# Changing an antibody Fv against a Bacillus acyl carrier protein

The starting design was an antibody Fv of 227 residues, modelled against a helix and the adjoining loop of an acyl carrier protein from Bacillus. Every structure here was predicted, and each effect on binding was a computational judgement of the interface rather than a measurement.

Target: MQKGPMLMENNIEESLRNILSEISDNQNTFSIDDNEEINLNSIEFIKLIVELENYFGIEFDAEQLIDSNYNTIRKLVTFIKEKL

Starting design: VH: QVQLQQSGAELVKPGASVKISCKASGYTFTLYSINWVKQRPGKGLEWIGQIRLLIDKINYNGKFKGKATLTADKSSSTAYMQFSSLTSEDSAVYFCARTGVGGGGVLAYWGQGTTLTVSS VL: DIQMTQTTSSLSASLGDRVSISCRASQDINNYLNWYQQKPDGTVKLLIHYTSRLQSGVPSRFSGSGFGTDYSLTITNLEQEDIATYFCQQYYELPLTFGAGTKLEIK

Modelled complex:
């Protein structure tokens, strides 16, 4: 069984970027740098959170569930890694 | 491993309909879009459309609206493309492709292609 | 619709060479540009997305660059397996559109 931190991190970011793209019906927005802001409306953001919870088997903290805490790919990857 | 396995070659007559399948494996089917691409010799590659399974939306190239119909069966992880009213202009190789990092316009994994020949 | 132009339809080069393949868009596409390789057996594979980002598993001798309307794919240290047709594709807007392809042959 092969595993490594770099491969796991790449898989997390890749899956996240793909889910982001599919949520927004966007062809290109999620080629952005990992520290740039993600532009989602409130409905898209909630759907993103739900899909990330389902895909990764994690729970986001309800008390800190505001857009600014999760508004970049880097922040989302960091959070997902901490919960796995 | 992500795999997209397409149905075999089709030989059909003008005016008929055909349905080409693309069976996906190695990933969660509903989390990724499937795109369809036409390749004719001398015409290059033409994007037909995409089915965005997560949000249940289909985007068509206007050139193929009314000609191509994109569907999917989530229980069998299979995408379909159906053509109606076939003409010789529809003879081509048709690919399905799954999206990847960077968005729905990034075609990261491709099927092997399905050759369609329309002849009288 | 955005027109993608690859003015060179074919190239011949020697093993070990460095080649560049050009692609021009009919408008600014903000680096939303991919490169694909189609082998002679018909199989297609993504090489580069977003102008310069290498797809996993693609050798580092492939690279992409460009800005605005002008983009290029560079292959260094050409190998026999690089015999293929190379397509650029924009994803700035729908419909997605491709260049006509550049066929690379090795002498």
């Amino acid at each position: 069984m092969q595993k490594g931190p770099m491969l796991m991190e790449n898989n997390i970011e890749e899956s996240l970027r793909n889910i982001l793209s599919e949520i927004s019906d966007n062809q290109n927005t999620f080629s952005i740098d990992d520290n740039e802001e993600i532009n989602l409306n409130s409905i898209e953001f909630i759907k993103l959170i739900v899909e990330l919870e389902n895909y990764f088997g994690i729970e986001f903290d309800a008390e800190q569930l505001i857009d600014s805490n999760y508004n970049t790919i880097r922040k989302l990857v960091t959070f997902i890694k901490e919960k796995l | 491993q992500v795999q997209l396995q397409q149905s075999g070659a089709e030989l059909v007559k003008p005016g008929a309909s055909v349905k080409i399948s693309c069976k996906a494996s190695g990933y969660t089917f509903t989390l990724y879009s499937i795109n369809w691409v036409k390749q004719r010799p001398g015409k290059g590659l033409e994007w037909i459309g995409q089915i965005r399974l997560l949000i249940d939306k289909i985007n068509y190239n206007g050139k193929f609206k009314g000609k191509a119909t994109l569907t999917a069966d989530k229980s069998s992880s299979t995408a379909y493309m159906q053509f109606s009213s076939l003409t010789s202009e529809d003879s081509a190789v048709y690919f399905c492709a799954r999206t990847g990092v960077g968005g729905g316009g990034v075609l990261a994994y491709w099927g092997q292609g399905t050759t369609l020949t329309v002849s009288s | 619709d955005i027109q993608m132009t690859q003015t060179t339809s074919s190239l011949s080069a020697s093993l070990g060479d460095r080649v560049s393949i050009s692609c021009r868009a009919s408008q600014d596409i903000n680096n939303y540009l991919n490169w694909y390789q189609q082998k002679p057996d018909g199989t297609v594979k993504l090489l580069i997305h977003y102008t310069s980002r290498l797809q996993s598993g693609v050798p580092s001798r492939f690279s992409g660059s460009g800005f605005g309307t002008d983009y290029s794919l560079t292959i260094t240290n050409l190998e026999q397996e690089d015999i293929a047709t190379y397509f650029c594709q924009q994803y700035y807007e729908l419909p997605l559109t491709f260049g006509a392809g550049t066929k690379l042959e090795i002498k």

Binder residues carry H: for the heavy chain or L: for the light chain, while target residues have no prefix. Numbering is sequential along each chain.

The heavy chain made most of the contacts. H:S33 and H:T99 hydrogen-bonded to E22 on the helix, H:K57 and H:N59 engaged D25 in the loop, and H:R52 formed salt bridges with both acids. Alongside them, H:L54 and H:I55 covered I23. Further along the loop, N26, Q27 and N28 met the glycine-rich CDR-H3 and the light chain.

Each step was made on the best design so far, called the parent sequence, and only a predicted improvement was carried forward.

## 1. H:L31S

Predicted binding verdict for H:L31S: worsened. In CDR-H1, the leucine had rested against Y55 while its backbone hydrogen-bonded to N18. The serine variant could not be placed reliably, so its contacts were unknown. Serine offers the same backbone groups, which suggested that the cost lay in losing leucine's nonpolar fit against the aromatic ring.

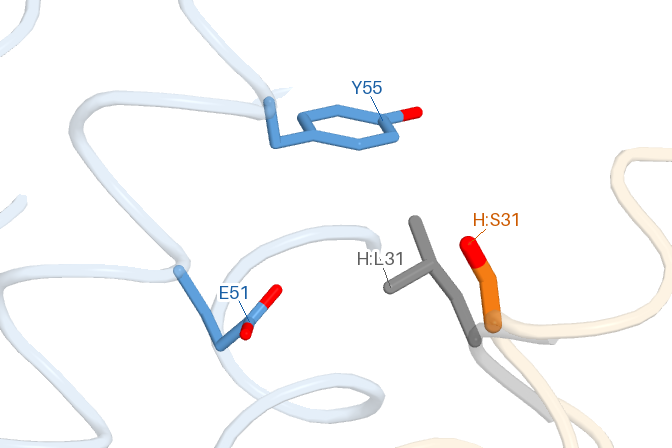
H:L31S near E51 and Y55, with the old side chain in gray, the new one in orange and target residues in blue. Each close-up shows one of several predicted models, with close polar atoms joined by dashes; a bond that most other predictions lack is treated as absent in the text.

## 2. H:Y32R

As a variant of the parent sequence, H:Y32R was predicted to be a much weaker binder. This CDR-H1 tyrosine had lain against N18 on the helix, and no dependable arrangement emerged with arginine. A positive charge can look attractive against an acidic target, but the local partner was a neutral amide. A flat ring probably suited it better than a long, charged chain.

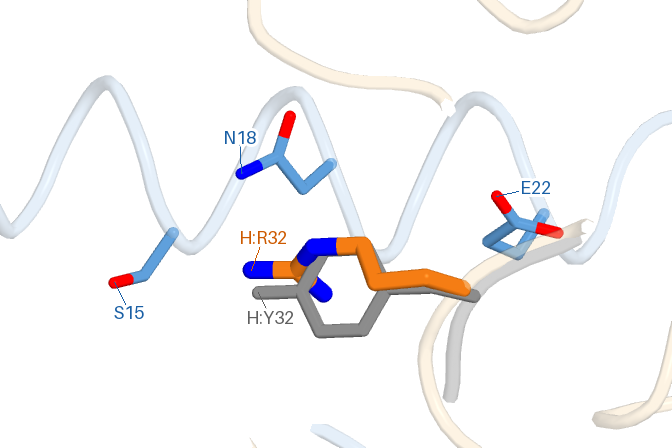
H:Y32R with target residues S15, N18 and E22.

## 3. H:I55L and L:T51A

Evaluated together, H:I55L and L:T51A gave weaker computed binding than the parent sequence. H:I55 in CDR-H2 had packed against I23 and D25, whereas L:T51 in CDR-L2 had no consistent target contact. The variant's position was uncertain. Moving the branch point from isoleucine's to leucine's may have spoiled the fit at I23, although an indirect effect of the light-chain change could not be excluded.

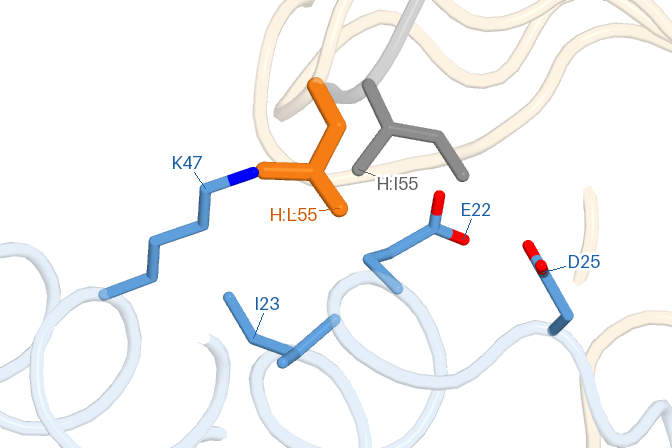
H:I55L with target residues E22, I23, D25 and K47.

## 4. L:Y32L

If tested, L:Y32L was expected to come out about level with the parent sequence. The CDR-L1 tyrosine had leaned on N28, and the leucine met Q27 instead as the binder shifted on the target. The hydrogen bond from H:Q50 to Q27 disappeared, along with the backbone pairing of H:G105 with Q27 and the packing of L:Y91 against N28. The contacts did not explain why these losses cost so little. The change was not kept.

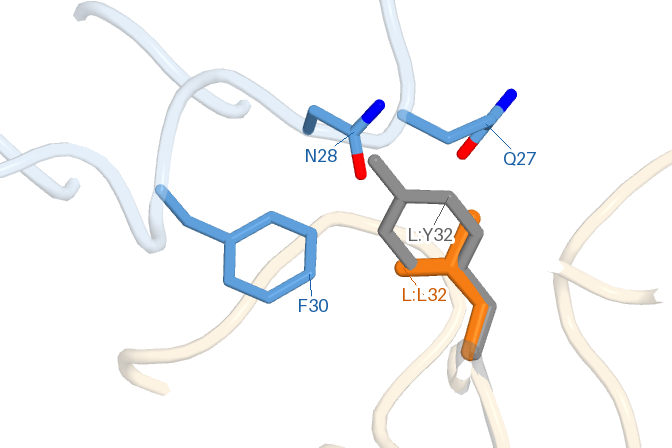
L:Y32L near Q27, N28 and F30, with the old binder laid onto the new pose.

## 5. H:R52Y and H:V101Y

The computed binding verdict for H:R52Y with H:V101Y: greatly worsened. From CDR-H2, H:R52 had bridged E22 and D25 and hydrogen-bonded to the backbone of S21 and N26. H:V101 in CDR-H3 had sat against E14. The variant gave no trustworthy complex. Tyrosine cannot supply arginine's charge or its spread of hydrogen-bond donors, making that change the likelier cause, but the extra bulk at H:101 may also have mattered.

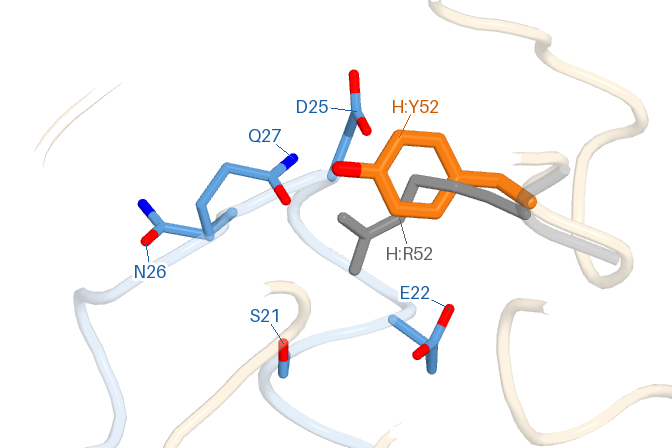
H:R52Y near S21, E22, D25 and N26, with the variant laid onto the earlier design's pose.

## 6. H:S33N

Relative to the parent sequence, H:S33N was modelled as a weaker binder. The CDR-H1 serine had hydrogen-bonded to E22 through both its backbone and its hydroxyl. Where the asparagine would sit remained unresolved. Since asparagine can also donate hydrogen bonds, the likely problem was its greater size in a spot where H:R52 and H:T99 already converged on the same glutamate.

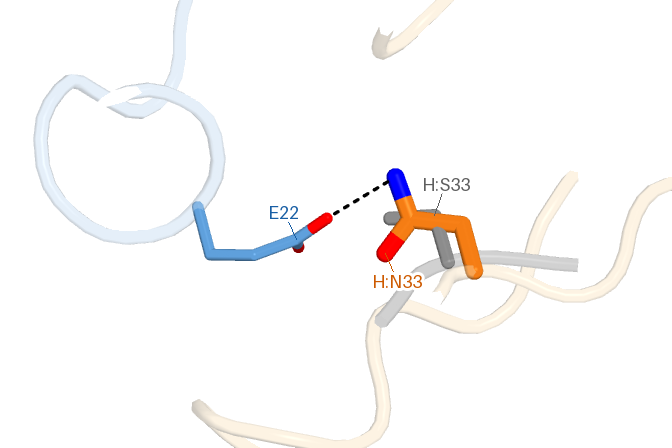
H:S33N beside target residue E22.

## 7. H:S33G

On evaluation, H:S33G was predicted to bind about as strongly as the parent sequence. Glycine only grazed E22, in place of serine's hydrogen bonds. Taken with the asparagine result, this suggested that staying small mattered more here than the hydroxyl did, perhaps because E22 had other partners. Serine stayed in the parent sequence.

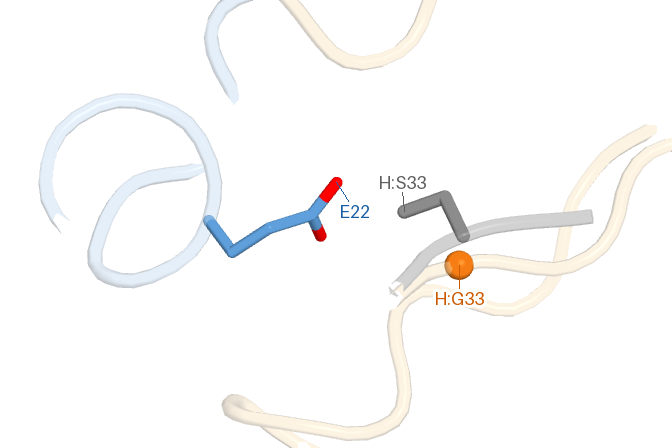
H:S33G beside target residue E22.

## 8. H:G105S and L:Y91D

If H:G105S and L:Y91D were tested together, the expectation was that they would fall behind the parent sequence. The backbone of H:G105 in CDR-H3 had hydrogen-bonded to Q27. L:Y91 in CDR-L3 had packed against Q27 and N28 and hydrogen-bonded to N28 and S31. No firm placement was found for the variant. Aspartate removed a broad ring and brought negative charge toward an acidic protein, while serine may have restricted the loop's backbone. Either could account for the decline.

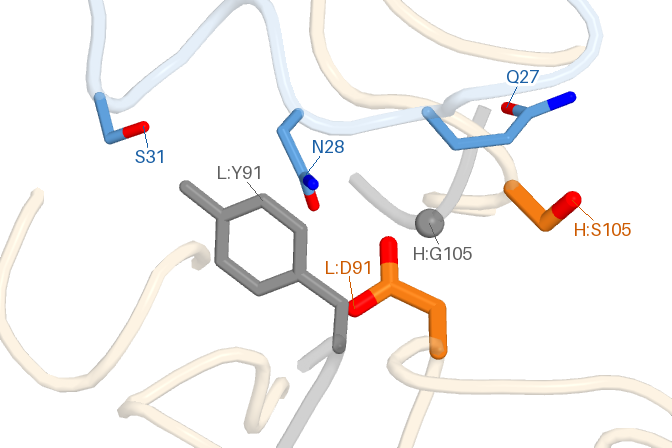
L:Y91D and H:G105S with target residues Q27, N28 and S31.

## 9. H:S33D and H:G103A

Predicted binding verdict for H:S33D plus H:G103A: sharply worsened. H:S33 had been a hydrogen-bond partner of E22, while H:G103 in CDR-H3 had only brushed S21, N26 and Q27. The new contacts could not be read with confidence. Aspartate would put a larger, negatively charged group next to E22, so crowding and repulsion were plausible. The alanine was never tried alone and could have added strain.

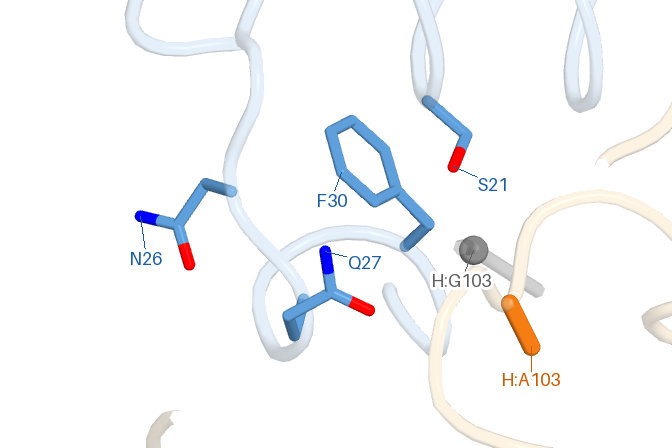
H:G103A with target residues S21, N26, Q27 and F30.

## 10. H:G100S

As a variant of the parent sequence, H:G100S was a weaker binder in the prediction. This glycine near the start of CDR-H3 had made only glancing contact with N18, and the variant had no well-defined pose, so the contacts offered little explanation. The position may lack room for a side chain, or the loop may need backbone angles that glycine adopts most easily.

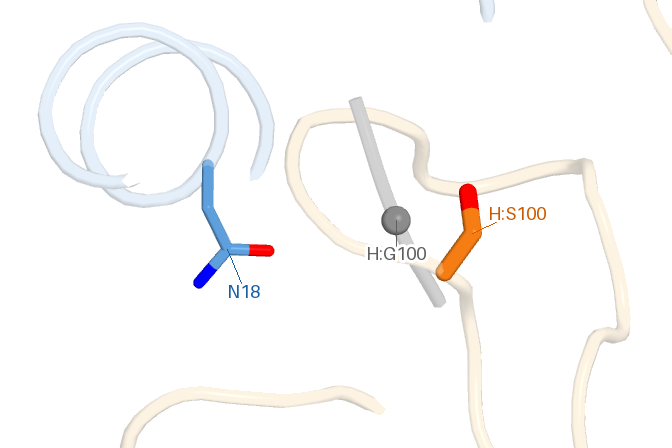
H:G100S beside target residue N18.

## 11. H:L31T and H:G104F

Evaluated as a pair, H:L31T and H:G104F were predicted to bind more weakly than the parent sequence. H:L31 had covered Y55, and H:G104 in CDR-H3 had paired backbone to backbone with N26. The variant's geometry was too uncertain to interpret. Threonine, like serine, may have been a poor substitute for leucine against the ring, and phenylalanine may have hindered the close approach of the two backbones. Their shares could not be separated.

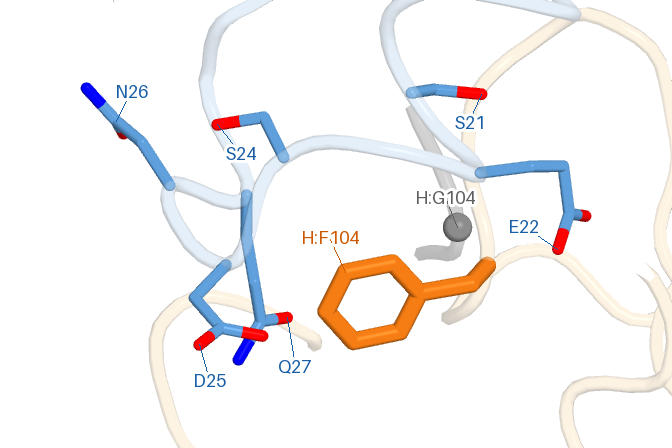
H:G104F with target residues S21, E22, D25, N26 and Q27.

## 12. H:L54Y

If tested, H:L54Y was expected to finish far behind the parent sequence. The CDR-H2 leucine had nestled among E22, I23 and E51, where two target helices lie side by side. With tyrosine, no convincing complex formed in the model. The site probably suited an aliphatic chain and could not accommodate a wide, rigid ring with a polar tip.

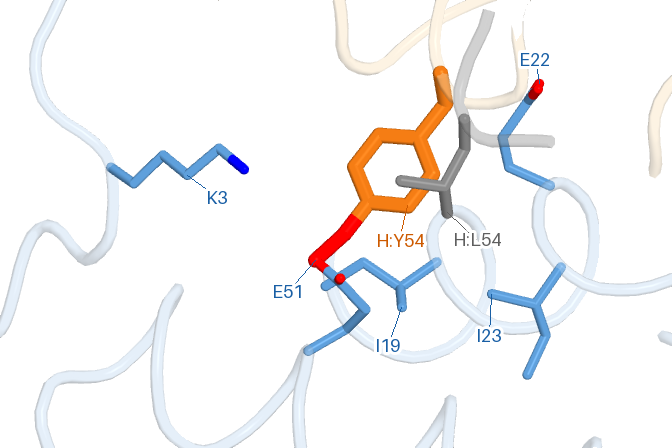
H:L54Y with target residues I19, E22, I23 and E51.

## 13. L:R53Y

The modelled binding verdict for L:R53Y: improved. The CDR-L2 arginine had scarcely reached S31, whereas the tyrosine packed against F30. Nearby, L:Y32 gained a hydrogen bond to S31. The benefit plausibly came from replacing a flexible, little-used side chain with a ring that could cover an aromatic neighbor. This variant became the parent sequence.

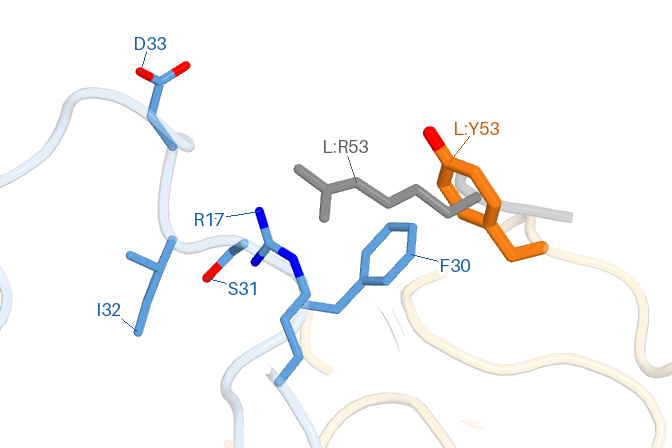
L:R53Y with target residues R17, F30, S31, I32 and D33.

## 14. L:Y53N and L:L94R

Against the new parent sequence, L:Y53N with L:L94R was computed to be a much weaker binder. L:Y53 had supplied the contact with F30, and L:L94 in CDR-L3 had rested on Q27. Neither replacement could be located reliably. Asparagine offers little surface to a phenyl ring, and arginine may have been too long and polar for the space beside Q27. Both were plausible contributors.

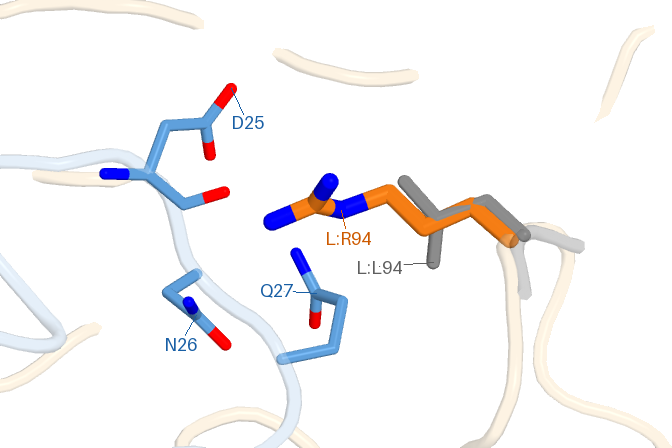
L:L94R near D25, N26 and Q27, with the variant laid onto the earlier design's pose.

## 15. H:L31Y and H:V106T

When evaluated, the design with H:L31Y and H:V106T had far weaker predicted binding than the parent sequence. H:L31 had packed against Y55, while H:V106 in CDR-H3 had no lasting contact with the target. The model did not settle on a position for the variant. Every replacement of H:L31 had now accompanied a decline, consistent with a preference for leucine's size and shape, though only serine was tried alone. The threonine could also have disturbed CDR-H3 from within.

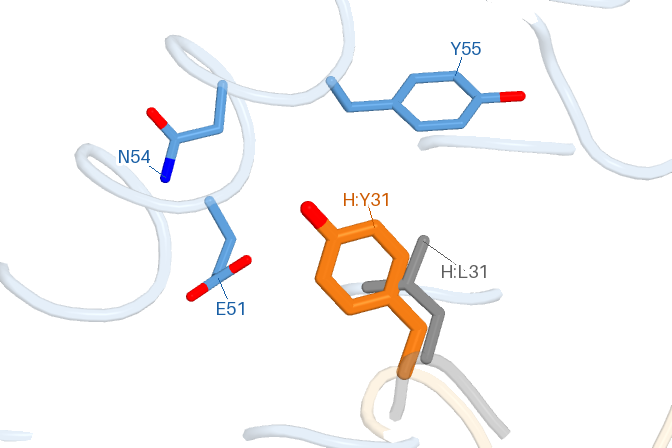
H:L31Y near E51, N54 and Y55, with the variant laid onto the earlier design's pose.

## 16. H:G100D

If H:G100D were tested, it was expected to trail the parent sequence by a wide margin. The glycine had merely skimmed N18, and the aspartate's contacts were undetermined. Both replacements tried here were unfavorable, which fitted a need for glycine's small size or flexibility. Aspartate may have paid an additional price for bringing negative charge near E14.

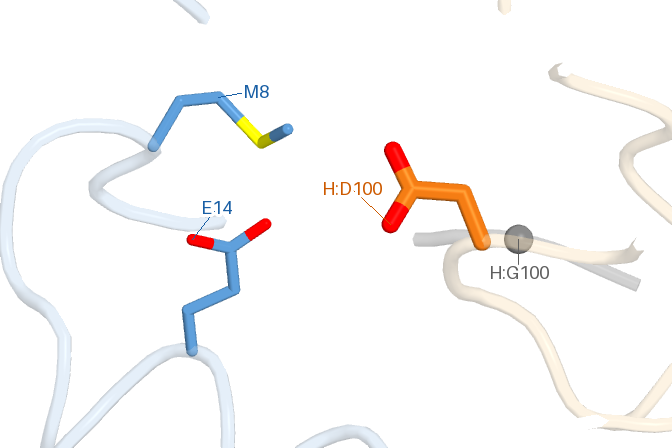
H:G100D with target residues M8 and E14.

## 17. H:L54M and H:G102H

Predicted binding verdict for H:L54M with H:G102H: improved. In CDR-H2, methionine kept leucine's contacts with E22, I23 and E51, reached I19 as well, and made a backbone hydrogen bond to K47. A slender, flexible chain apparently fitted where tyrosine had not.

In CDR-H3, histidine preserved the backbone pairing with T29 that H:G102 had made in the parent sequence. Elsewhere, H:V101 gained packing against N18, H:G104 lost a backbone hydrogen bond to S21, and L:Y32 and L:Y50 stopped packing against S31. The new contacts pointed toward methionine, but neither change was isolated, so the gain belonged to the pair. Both were carried forward.

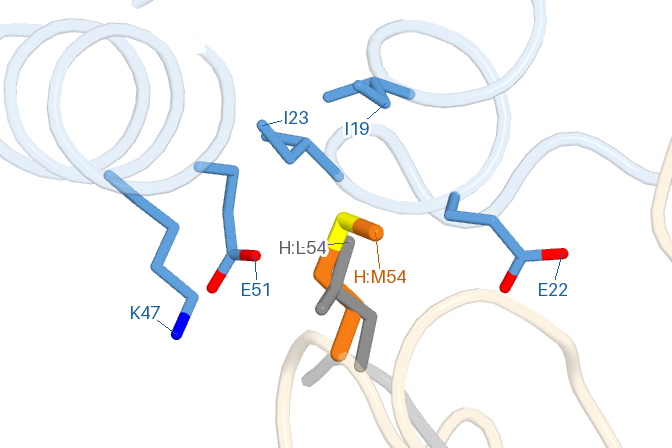
H:L54M with target residues I19, E22, I23, K47 and E51.

## The final design and what the target favored

The best design carried L:R53Y, H:L54M and H:G102H. It was predicted to bind far better than the start, with moderate confidence in the modelled interface.

Final design: VH: QVQLQQSGAELVKPGASVKISCKASGYTFTLYSINWVKQRPGKGLEWIGQIRLMIDKINYNGKFKGKATLTADKSSSTAYMQFSSLTSEDSAVYFCARTGVHGGGVLAYWGQGTTLTVSS VL: DIQMTQTTSSLSASLGDRVSISCRASQDINNYLNWYQQKPDGTVKLLIHYTSYLQSGVPSRFSGSGFGTDYSLTITNLEQEDIATYFCQQYYELPLTFGAGTKLEIK

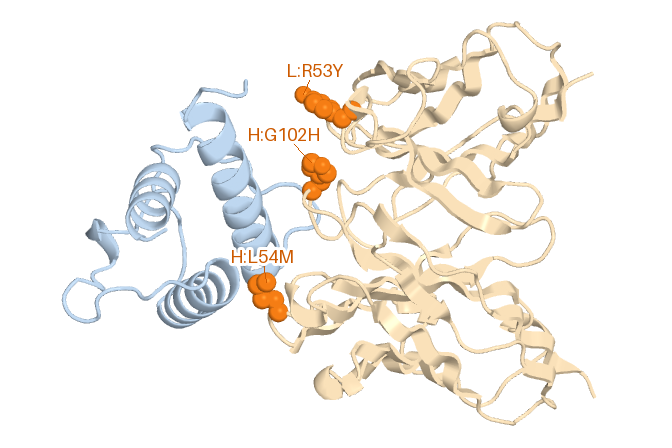
The whole final complex, with the target in pale blue, the binder in pale orange and the side chains that differ from the start as orange spheres.

The predictions favored positive charges and hydrogen-bond donors around E22 and D25. H:R52 bridged both acids, supported by H:K57 and H:N59 at D25 and by H:S33 and H:T99 at E22. H:33 appeared to need a small residue, with serine and glycine about equal. Beside this polar center, the favored side chains were nonpolar and of particular shapes: methionine at H:54 against I19 and I23, isoleucine at H:55, and leucine at H:31 against Y55.

The target loop from N26 to T29 was held largely by the CDR-H3 backbone, with H:Q50, L:Y32, L:Y91 and L:L94 around Q27 and N28. The predictions favored glycine at H:100 and, less certainly because those changes came in pairs, at H:103 to H:105. H:102 accepted histidine, and L:32 tolerated leucine. Tyrosine was preferred to arginine at L:53, although its contact with F30 was not among those seen in the final model.

The clearest things to avoid were tyrosine at H:54, arginine at H:32, serine at H:31, a larger residue at H:33 and an added side chain at H:100. The predictions also argued against removing the charge of H:R52 or placing new acidic groups near the target's glutamates.